# Reshaping a nanobody against a YdhG-like protein

The surface this nanobody covered lay on the helices of a YdhG-like domain-containing protein from Microbacteriaceae. Leucines, alanines and a proline offered nonpolar contacts there, among histidines and charged side chains.

Target: MPQKPVSVDEALDRRAHPLRDQIDLLRKHTLAVDARIVEEWKWNAPSFRLGTDYLYTFMLRPDDHLHLVVHHPSAPDIESEILEGDYPDGRRMIFVRSADELAEKLPELTRVLHALVARSR

Starting nanobody: EVQLVESGGGLVQPGGSLTLSCAASGFTFSNAIMAWYRQAPGKKRELVAGILPNGGAFYMDSVKGRFTISRDNAKNSVYLQMNSLRAEDTAVYYCAAYELTRDVVKRYWGQGTLVTVSS

In silico complex, binder last:
């Protein structure tokens, strides 16, 4: 009997993250941005890629806010007030600390995702 | 021209319920993130609830379990069902729309509808 890969939903069920509803909301939103985006369980979190380029991966260690790690090669080329950090490897962070921040940041996140998609191979 | 027209505000006793409605026009409603904000006297305008085009909803902590946001894309309308109302829910409630375009995000506001929770 072939082994079935562990789904992102199954892995999140085991993690029991307090912000599961908000994580699921962003997962569904991300996949709706472009039909070519693929979700994987990688680095112990939901990860999103298009082709060989990853767009972002959740960081699930914090339990009281959302943390997205934008590790796409073109992240440094995108100007956006929601992209934080100045990491040597070019990665950026997006934090969502409240429902108000979610409303404020979702439209800009959508624009950032489109920009990353346009730069993906 | 974008228009957001709120209705449904009024005077209600603590523990009561109200339904707010927002009729939208002048943009592609089905692609917009819609939200309700409120502003009490002397306070900053704050998010109450938001809803994505796909129906995914999110709320400020103090209203979770009491308020429900919903949308009807066929009627270009967004709603806020407010249950178990408290005096601190007294505010002017504003409908907001975030128009999502490829290059620009624009935010629009309605004129507001007053909700007063008082015995």
């Amino acid at each position: 009997m072939p082994q079935k890969p562990v789904s992102v939903d199954e892995a999140l069920d085991r993690r029991a993250h307090p912000l599961r509803d908000q994580i699921d909301l962003l997962r569904k939103h991300t996949l709706a941005v472009d039909a070519r985006i693929v979700e994987e369980w990688k680095w112990n979190a939901p990860s999103f890629r298009l082709g060989t380029d990853y767009l972002y991966t959740f960081m699930l260690r914090p339990d009281d806010h959302l943390h997205l790690v934008v590790h796409h090669p073109s992240a440094p080329d995108i100007e956006s007030e929601i992209l934080e950090g100045d990491y040597p490897d070019g990665r950026r962070m997006i934090f969502v600390r409240s429902a108000d921040e979610l409303a404020e940041k979702l439209p800009e996140l959508t624009r950032v995702l489109h920009a990353l998609v346009a730069r993906s191979r | 021209e974008v228009q957001l027209v709120e209705s449904g505000g009024g005077l209600v006793q603590p523990g009561g319920s109200l339904t707010l409605s927002c009729a939208a026009s002048g943009f592609t409603f089905s692609n917009a993130i819609m939200a309700w904000y409120r502003q009490a006297p002397g306070k900053k305008r704050e998010l109450v609830a938001g809803i994505l085009p796909n129906g995914g909803a999110f709320y400020m902590d103090s209203v979770k379990g009491r308020f429900t946001i919903s949308r009807d894309n066929a009627k270009n309308s967004v709603y806020l069902q407010m249950n178990s109302l408290r005096a601190e829910d007294t505010a002017v409630y504003y409908c907001a729309a975030y128009e999502l375009t490829r290059d620009v995000v624009k935010r629009y506001w309605g004129q507001g509808t007053l909700v007063t929770v008082s015995s």

All structures and binding outcomes here were computed, not measured. Residues are numbered sequentially along each chain, not by an antibody scheme. Every swap was made in the nanobody, on the best design so far, called the working design.

## A57V and R107N

Ala57 in CDR2 grazed target Leu25, and Arg107 in CDR3 grazed target Glu104. With A57V and R107N, the predicted binding outlook was strongly negative. No reliable pose emerged. Losing a positive charge near a glutamate may have hurt, but this variant could not separate the swaps.

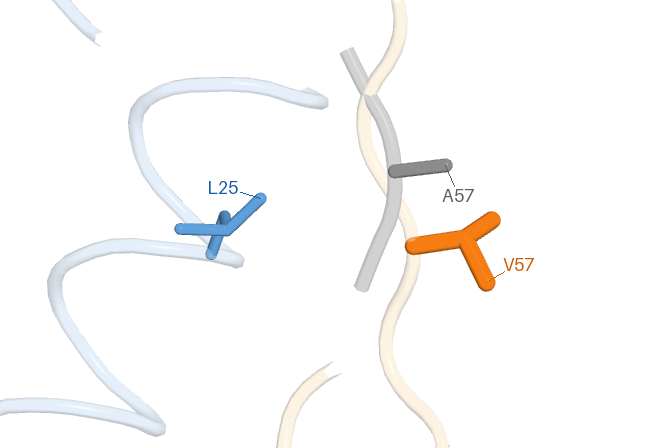
A57V beside target Leu25, with the old side chain gray, the new one orange and the target blue. These views use one predicted model apiece and draw its polar contacts as dashes; some don't hold up in repeat predictions, and the text doesn't count them.

## N54S

Asn54 in CDR2 rested against target Lys28. Carrying N54S, the nanobody was predicted to bind much like the working design. The shorter serine kept no steady contact, suggesting that this one was dispensable.

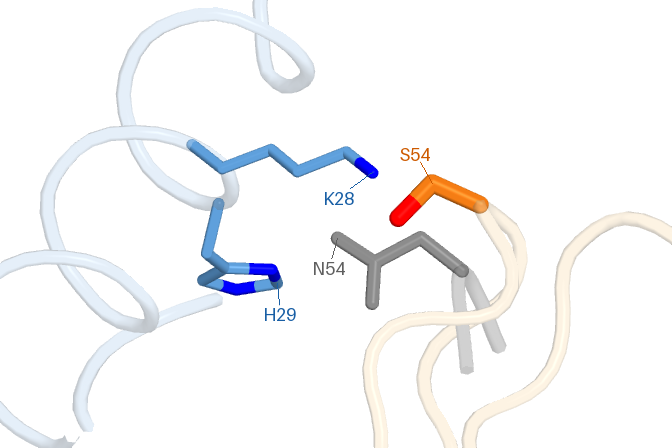
N54S with target Lys28 and His29.

## Y59K

Tyr59 in CDR2 only brushed target Ala99. The Y59K form was expected to grip about as tightly. Lysine brushed the same residue, so the ring probably contributed little.

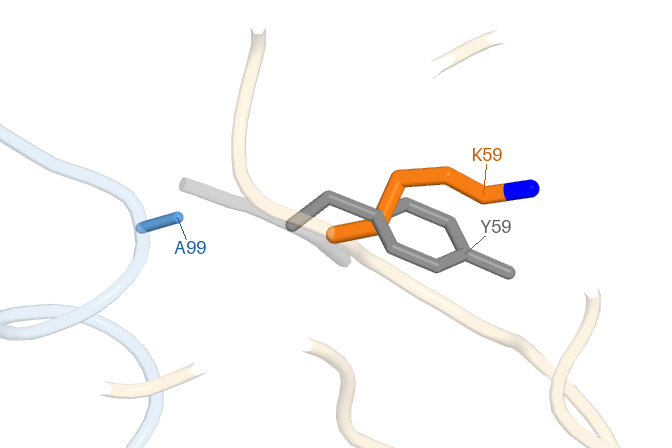
Y59K with target Ala99.

## F58M and R102E

Phe58 in CDR2 lay against target Leu25, Leu102, Ala103 and Leu106, while Arg102 in CDR3 just reached target Arg111. After F58M and R102E, computed affinity was about the same. Methionine, also hydrophobic, covered the same patch. Glu102 hydrogen-bonded through its backbone to target Arg111, without evident net benefit.

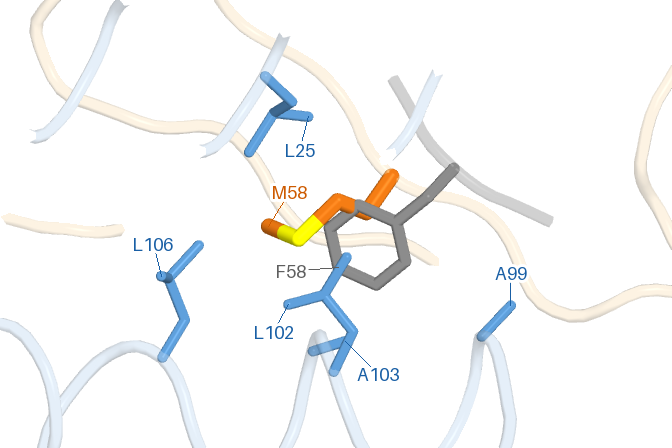
F58M with target Leu25, Leu102, Ala103 and Leu106.

## V105D

Val105 in CDR3 sat against target Pro107. In variant V105D, modelled affinity fell sharply relative to the working design. The pose became uncertain, plausibly because a carboxylate is costly to bury against proline and could be repelled by nearby target Glu108.

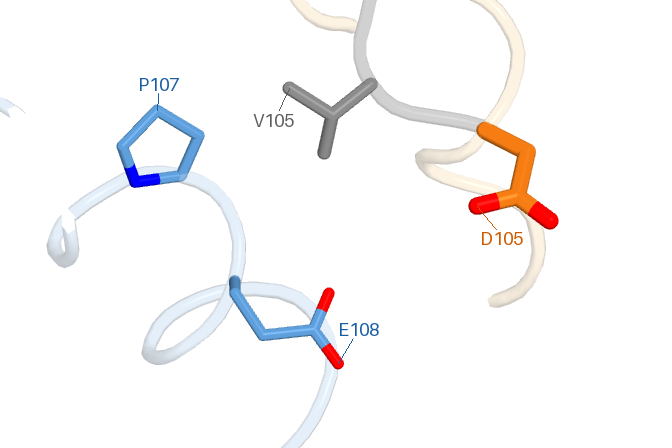
V105D with target Pro107 and Glu108.

## A57W

The nanobody's Ala57 made only glancing contact with target Leu25. For A57W, the predicted outlook was neutral. Even tryptophan hardly reached that leucine, suggesting that its bulk lay outside the interface.

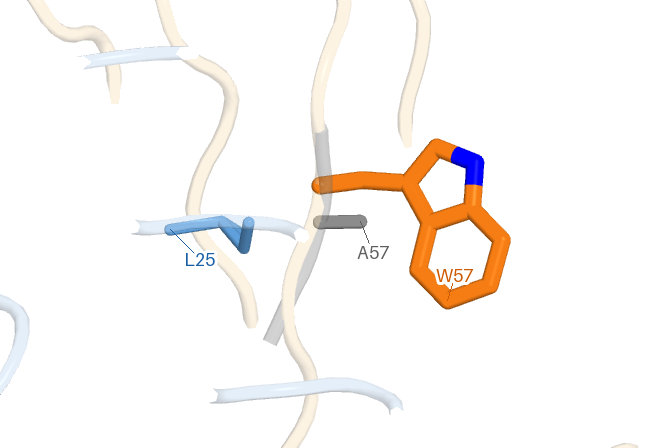
A57W with target Leu25.

## L52W

Leu52 in CDR2 nestled among target Leu25, His29 and Leu106. Carrying L52W, the nanobody was predicted to be a far weaker binder. It had no dependable pose, perhaps because the indole was too large for the space.

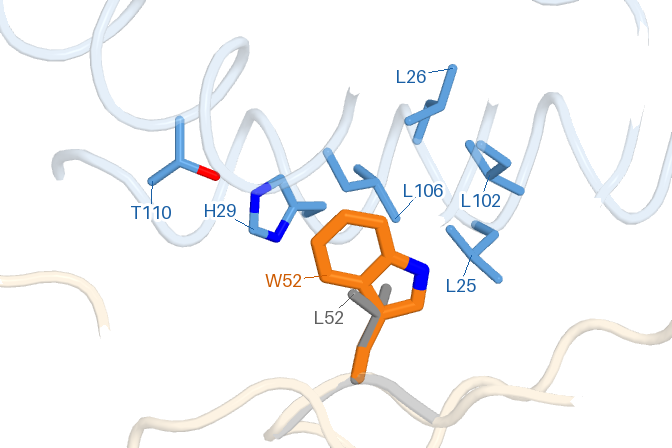
L52W laid onto the earlier pose, with target Leu25, His29 and Leu106.

## A57V

Ala57, at the edge of target Leu25, was now swapped for valine alone. The A57V form was predicted to hold on about as tightly. Valine kept the same faint contact. This pointed to R107N, alone or in combination, as the source of the first variant's loss.

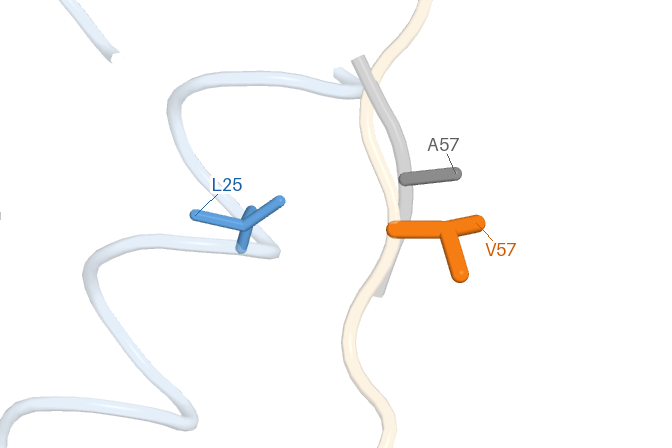
A57V with target Leu25.

## L100W

Leu100 in CDR3 lightly touched target Pro107. After L100W, computed affinity was much lower. The nanobody could not be placed reliably. The faint original contact did not explain this, though tryptophan may have crowded the helix or distorted the loop.

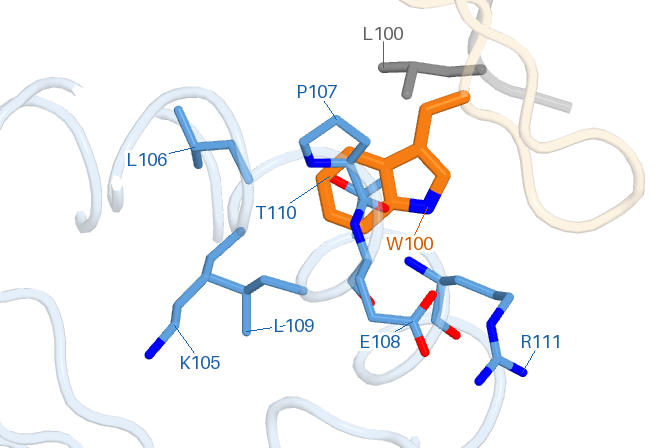
L100W laid onto the earlier pose, with target Pro107, Thr110 and Arg111.

## F58Y and Y98F

The nanobody's Phe58 covered target Leu25, Leu102, Ala103 and Leu106, and Tyr98 in CDR3 leaned on target Pro107. With F58Y and Y98F, modelled affinity rose greatly, and this variant became the working design.

Tyr58 kept all those contacts except target Leu102, and Phe98 stayed on the proline. Elsewhere, the nanobody's Arg102 gained a backbone hydrogen bond to target Arg111 and contact with target Ala115. Adding one hydroxyl and removing another may have let CDR3 settle along the helix, but neither swap could be credited alone.

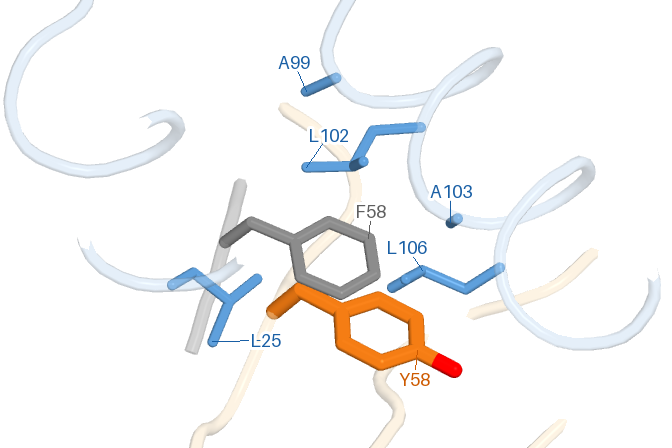
F58Y with target Leu25, Leu102, Ala103 and Leu106.

## L52T

The nanobody's Leu52 still bridged target Leu25, His29 and Leu106. For L52T, the predicted outlook was strongly negative. No convincing pose remained. Threonine, shorter and more polar, probably underfilled a space that tryptophan had overfilled.

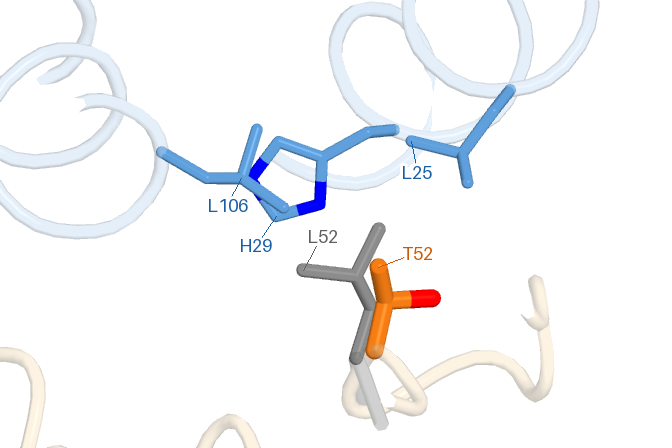
L52T with target Leu25, His29 and Leu106.

## I33W and N54E

Ile33 in CDR1 contacted target Leu106 and Pro107, while Asn54 skimmed target Lys28, His29 and Ala32. Carrying I33W and N54E, the nanobody was expected to bind far more weakly.

Trp33 met target His29, Pro107 and Thr110. Glu54 lay against target His29 and Ala32, hydrogen-bonding to the histidine. However, Arg102 lost its packing against target His114, Ala115 and Ala118. The pair may have tilted the nanobody, gaining contacts on one side at the other's expense.

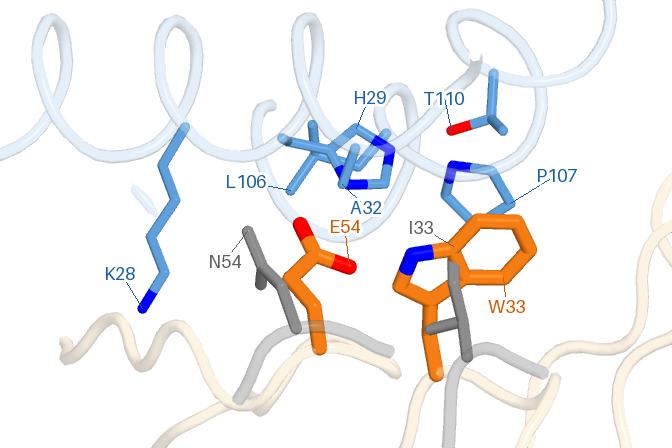
N54E and I33W with target His29, Ala32, Pro107 and Thr110.

## L100I

The nanobody's Leu100 by now rested on target Pro107 and Thr110. The L100I form was predicted to grip more tightly and became the working design. Isoleucine kept both contacts and added target Arg111. Branching closer to the backbone probably suited the helix, without tryptophan's bulk.

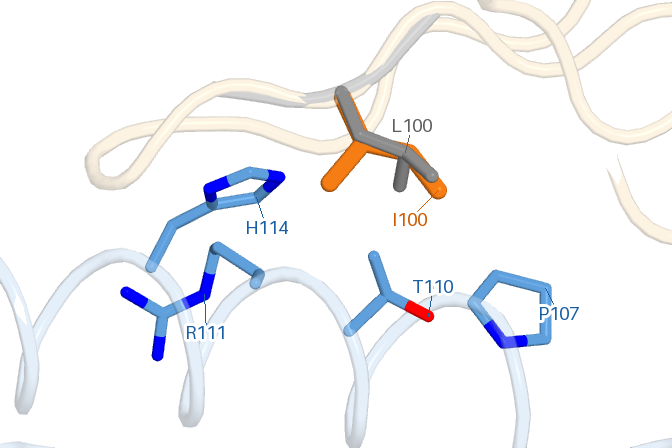
L100I with target Pro107, Thr110 and Arg111.

## R102P

The nanobody's Arg102 lay along target His114, Ala115 and Ala118, its backbone bonded to target Arg111. After R102P, computed affinity was essentially unchanged. Proline lost only the Ala118 contact. The hydrogen bond survived, presumably because it needed no particular side chain.

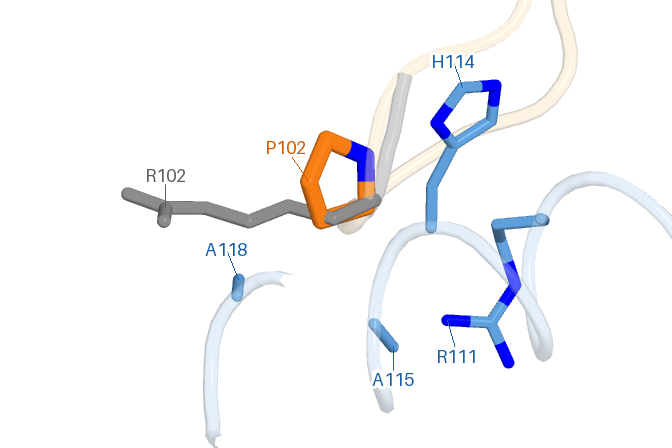
R102P with target Arg111, His114, Ala115 and Ala118.

## V104E

Val104 in CDR3 grazed target Arg111. In variant V104E, modelled affinity roughly matched the working design's. Glutamate also only grazed the arginine, so the opposite charges apparently formed no useful pair. The nanobody's Asn54 gained a hydrogen bond to the backbone of target Lys28, to no clear effect.

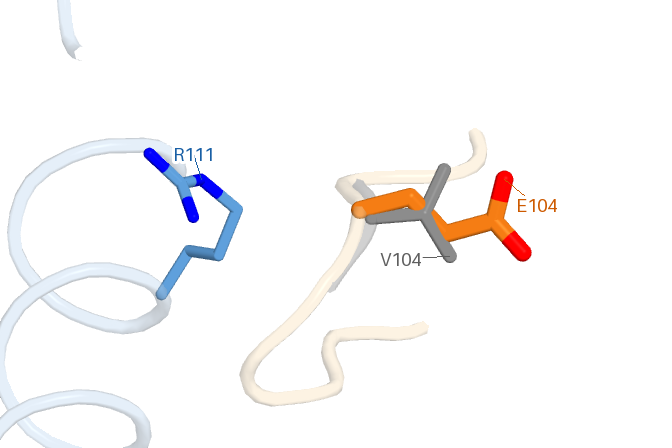
V104E with target Arg111.

## Y58Q and R102Q

The nanobody's Tyr58 covered target Leu25, Ala103 and Leu106, and its Arg102 engaged target Arg111, His114, Ala115 and Ala118. For Y58Q with R102Q, the predicted outlook was negative.

Gln58 touched only target Leu102 and Ala103, while Gln102 lost target Ala118. Proline had shed that same alanine harmlessly, so poorer hydrophobic coverage at position 58 seemed the likelier cause, though neither swap was tested alone.

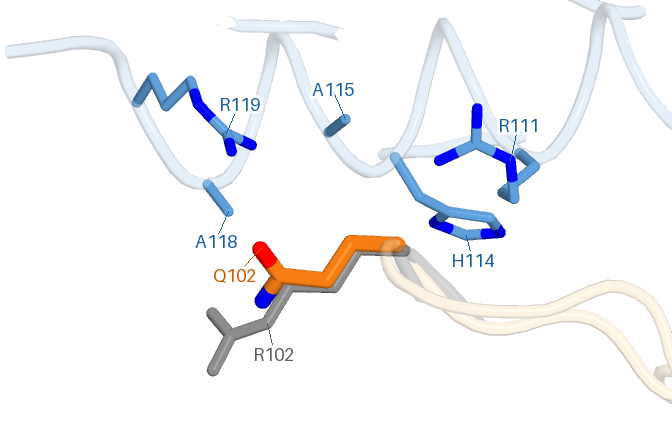
R102Q with target Arg111, His114, Ala115 and Ala118.

## R102P and K106R

In CDR3, Arg102 spanned target Arg111, His114, Ala115 and Ala118, whereas Lys106 had no lasting contact. Carrying R102P and K106R, the nanobody was predicted to bind about as well as before. Proline kept all four contacts this time, and Arg106 stayed unengaged. Asn54 again bonded to the backbone of target Lys28, apparently adding little.

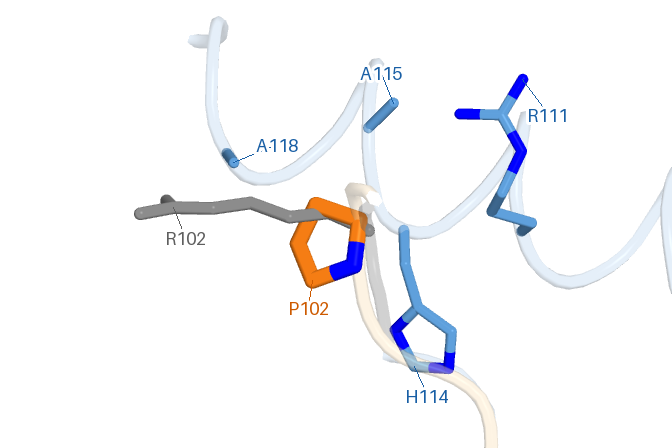
R102P with target Arg111, His114, Ala115 and Ala118.

## N54Q

The nanobody's Asn54 hovered at target Lys28, His29 and Ala32. The N54Q form was expected to grip about as firmly. The longer glutamine settled against target Ala32, a contact probably too peripheral to matter.

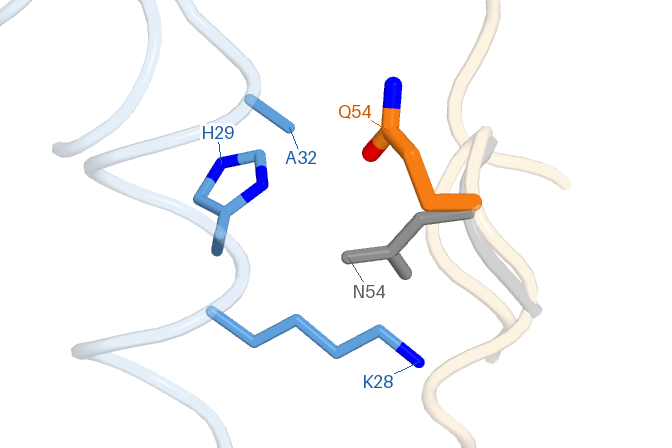
N54Q with target Lys28, His29 and Ala32.

## L52Y

The nanobody's Leu52 sat between target Leu25, His29 and Leu106. After L52Y, computed affinity was far lower. Tyrosine hydrogen-bonded to target His29 and lay against it and Ala32, but left both leucines. The polar bond probably could not repay the lost hydrophobic packing.

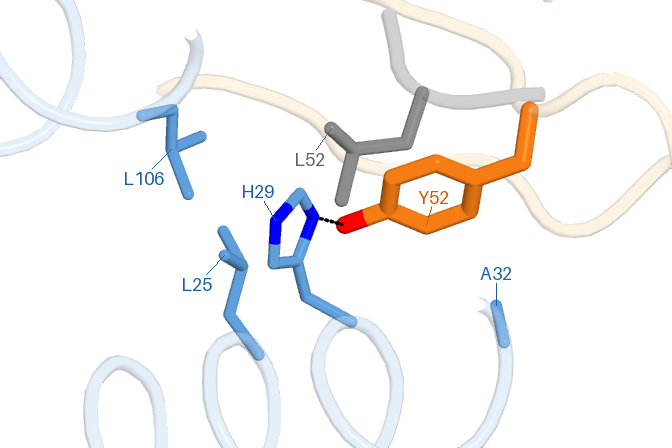
L52Y with target Leu25, His29, Ala32 and Leu106.

## The design with F58Y, Y98F and L100I

The best design carried these three swaps. It had a confidently modelled interface and was predicted to bind far better than the starting nanobody.

Final nanobody: EVQLVESGGGLVQPGGSLTLSCAASGFTFSNAIMAWYRQAPGKKRELVAGILPNGGAYYMDSVKGRFTISRDNAKNSVYLQMNSLRAEDTAVYYCAAFEITRDVVKRYWGQGTLVTVSS

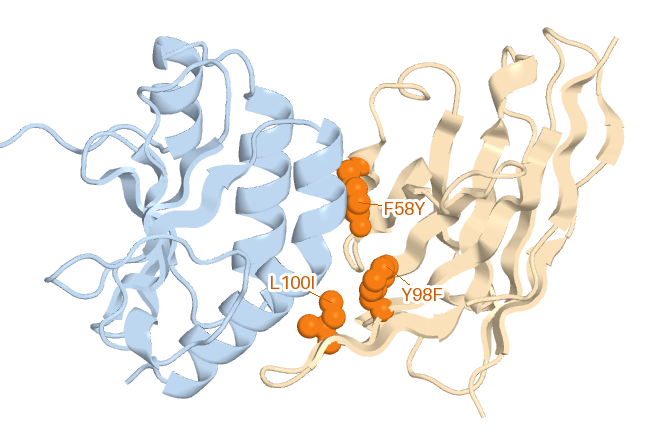
The final complex, with the target pale blue, the nanobody pale orange and the changed side chains as orange spheres.

## What this target wants

The predictions favored closely fitted hydrophobic side chains in two areas. Around target Leu25, Ala103 and Leu106, the nanobody needed leucine at 52, where every replacement fared badly, and did well with a ring or methionine at 58. Framework Leu47 added contact with target Ala103. Around target Pro107, the preferred CDR3 residues were Phe98, Ile100 and Val105, with Phe98 tested only alongside Tyr58.

Farther along the helix, nanobody position 102 supplied a backbone hydrogen bond to target Arg111, with arginine or proline serving equally. Positions 54, 57, 59 and 104 tolerated single swaps without gain.

The predictions argued against large aromatics at 52 or 100, threonine at 52 and a negative charge at 105. They also disfavored the pairs I33W with N54E and Y58Q with R102Q and, by inference, removing the nanobody's Arg107. New hydrogen bonds to target His29 did not pay when existing packing was lost.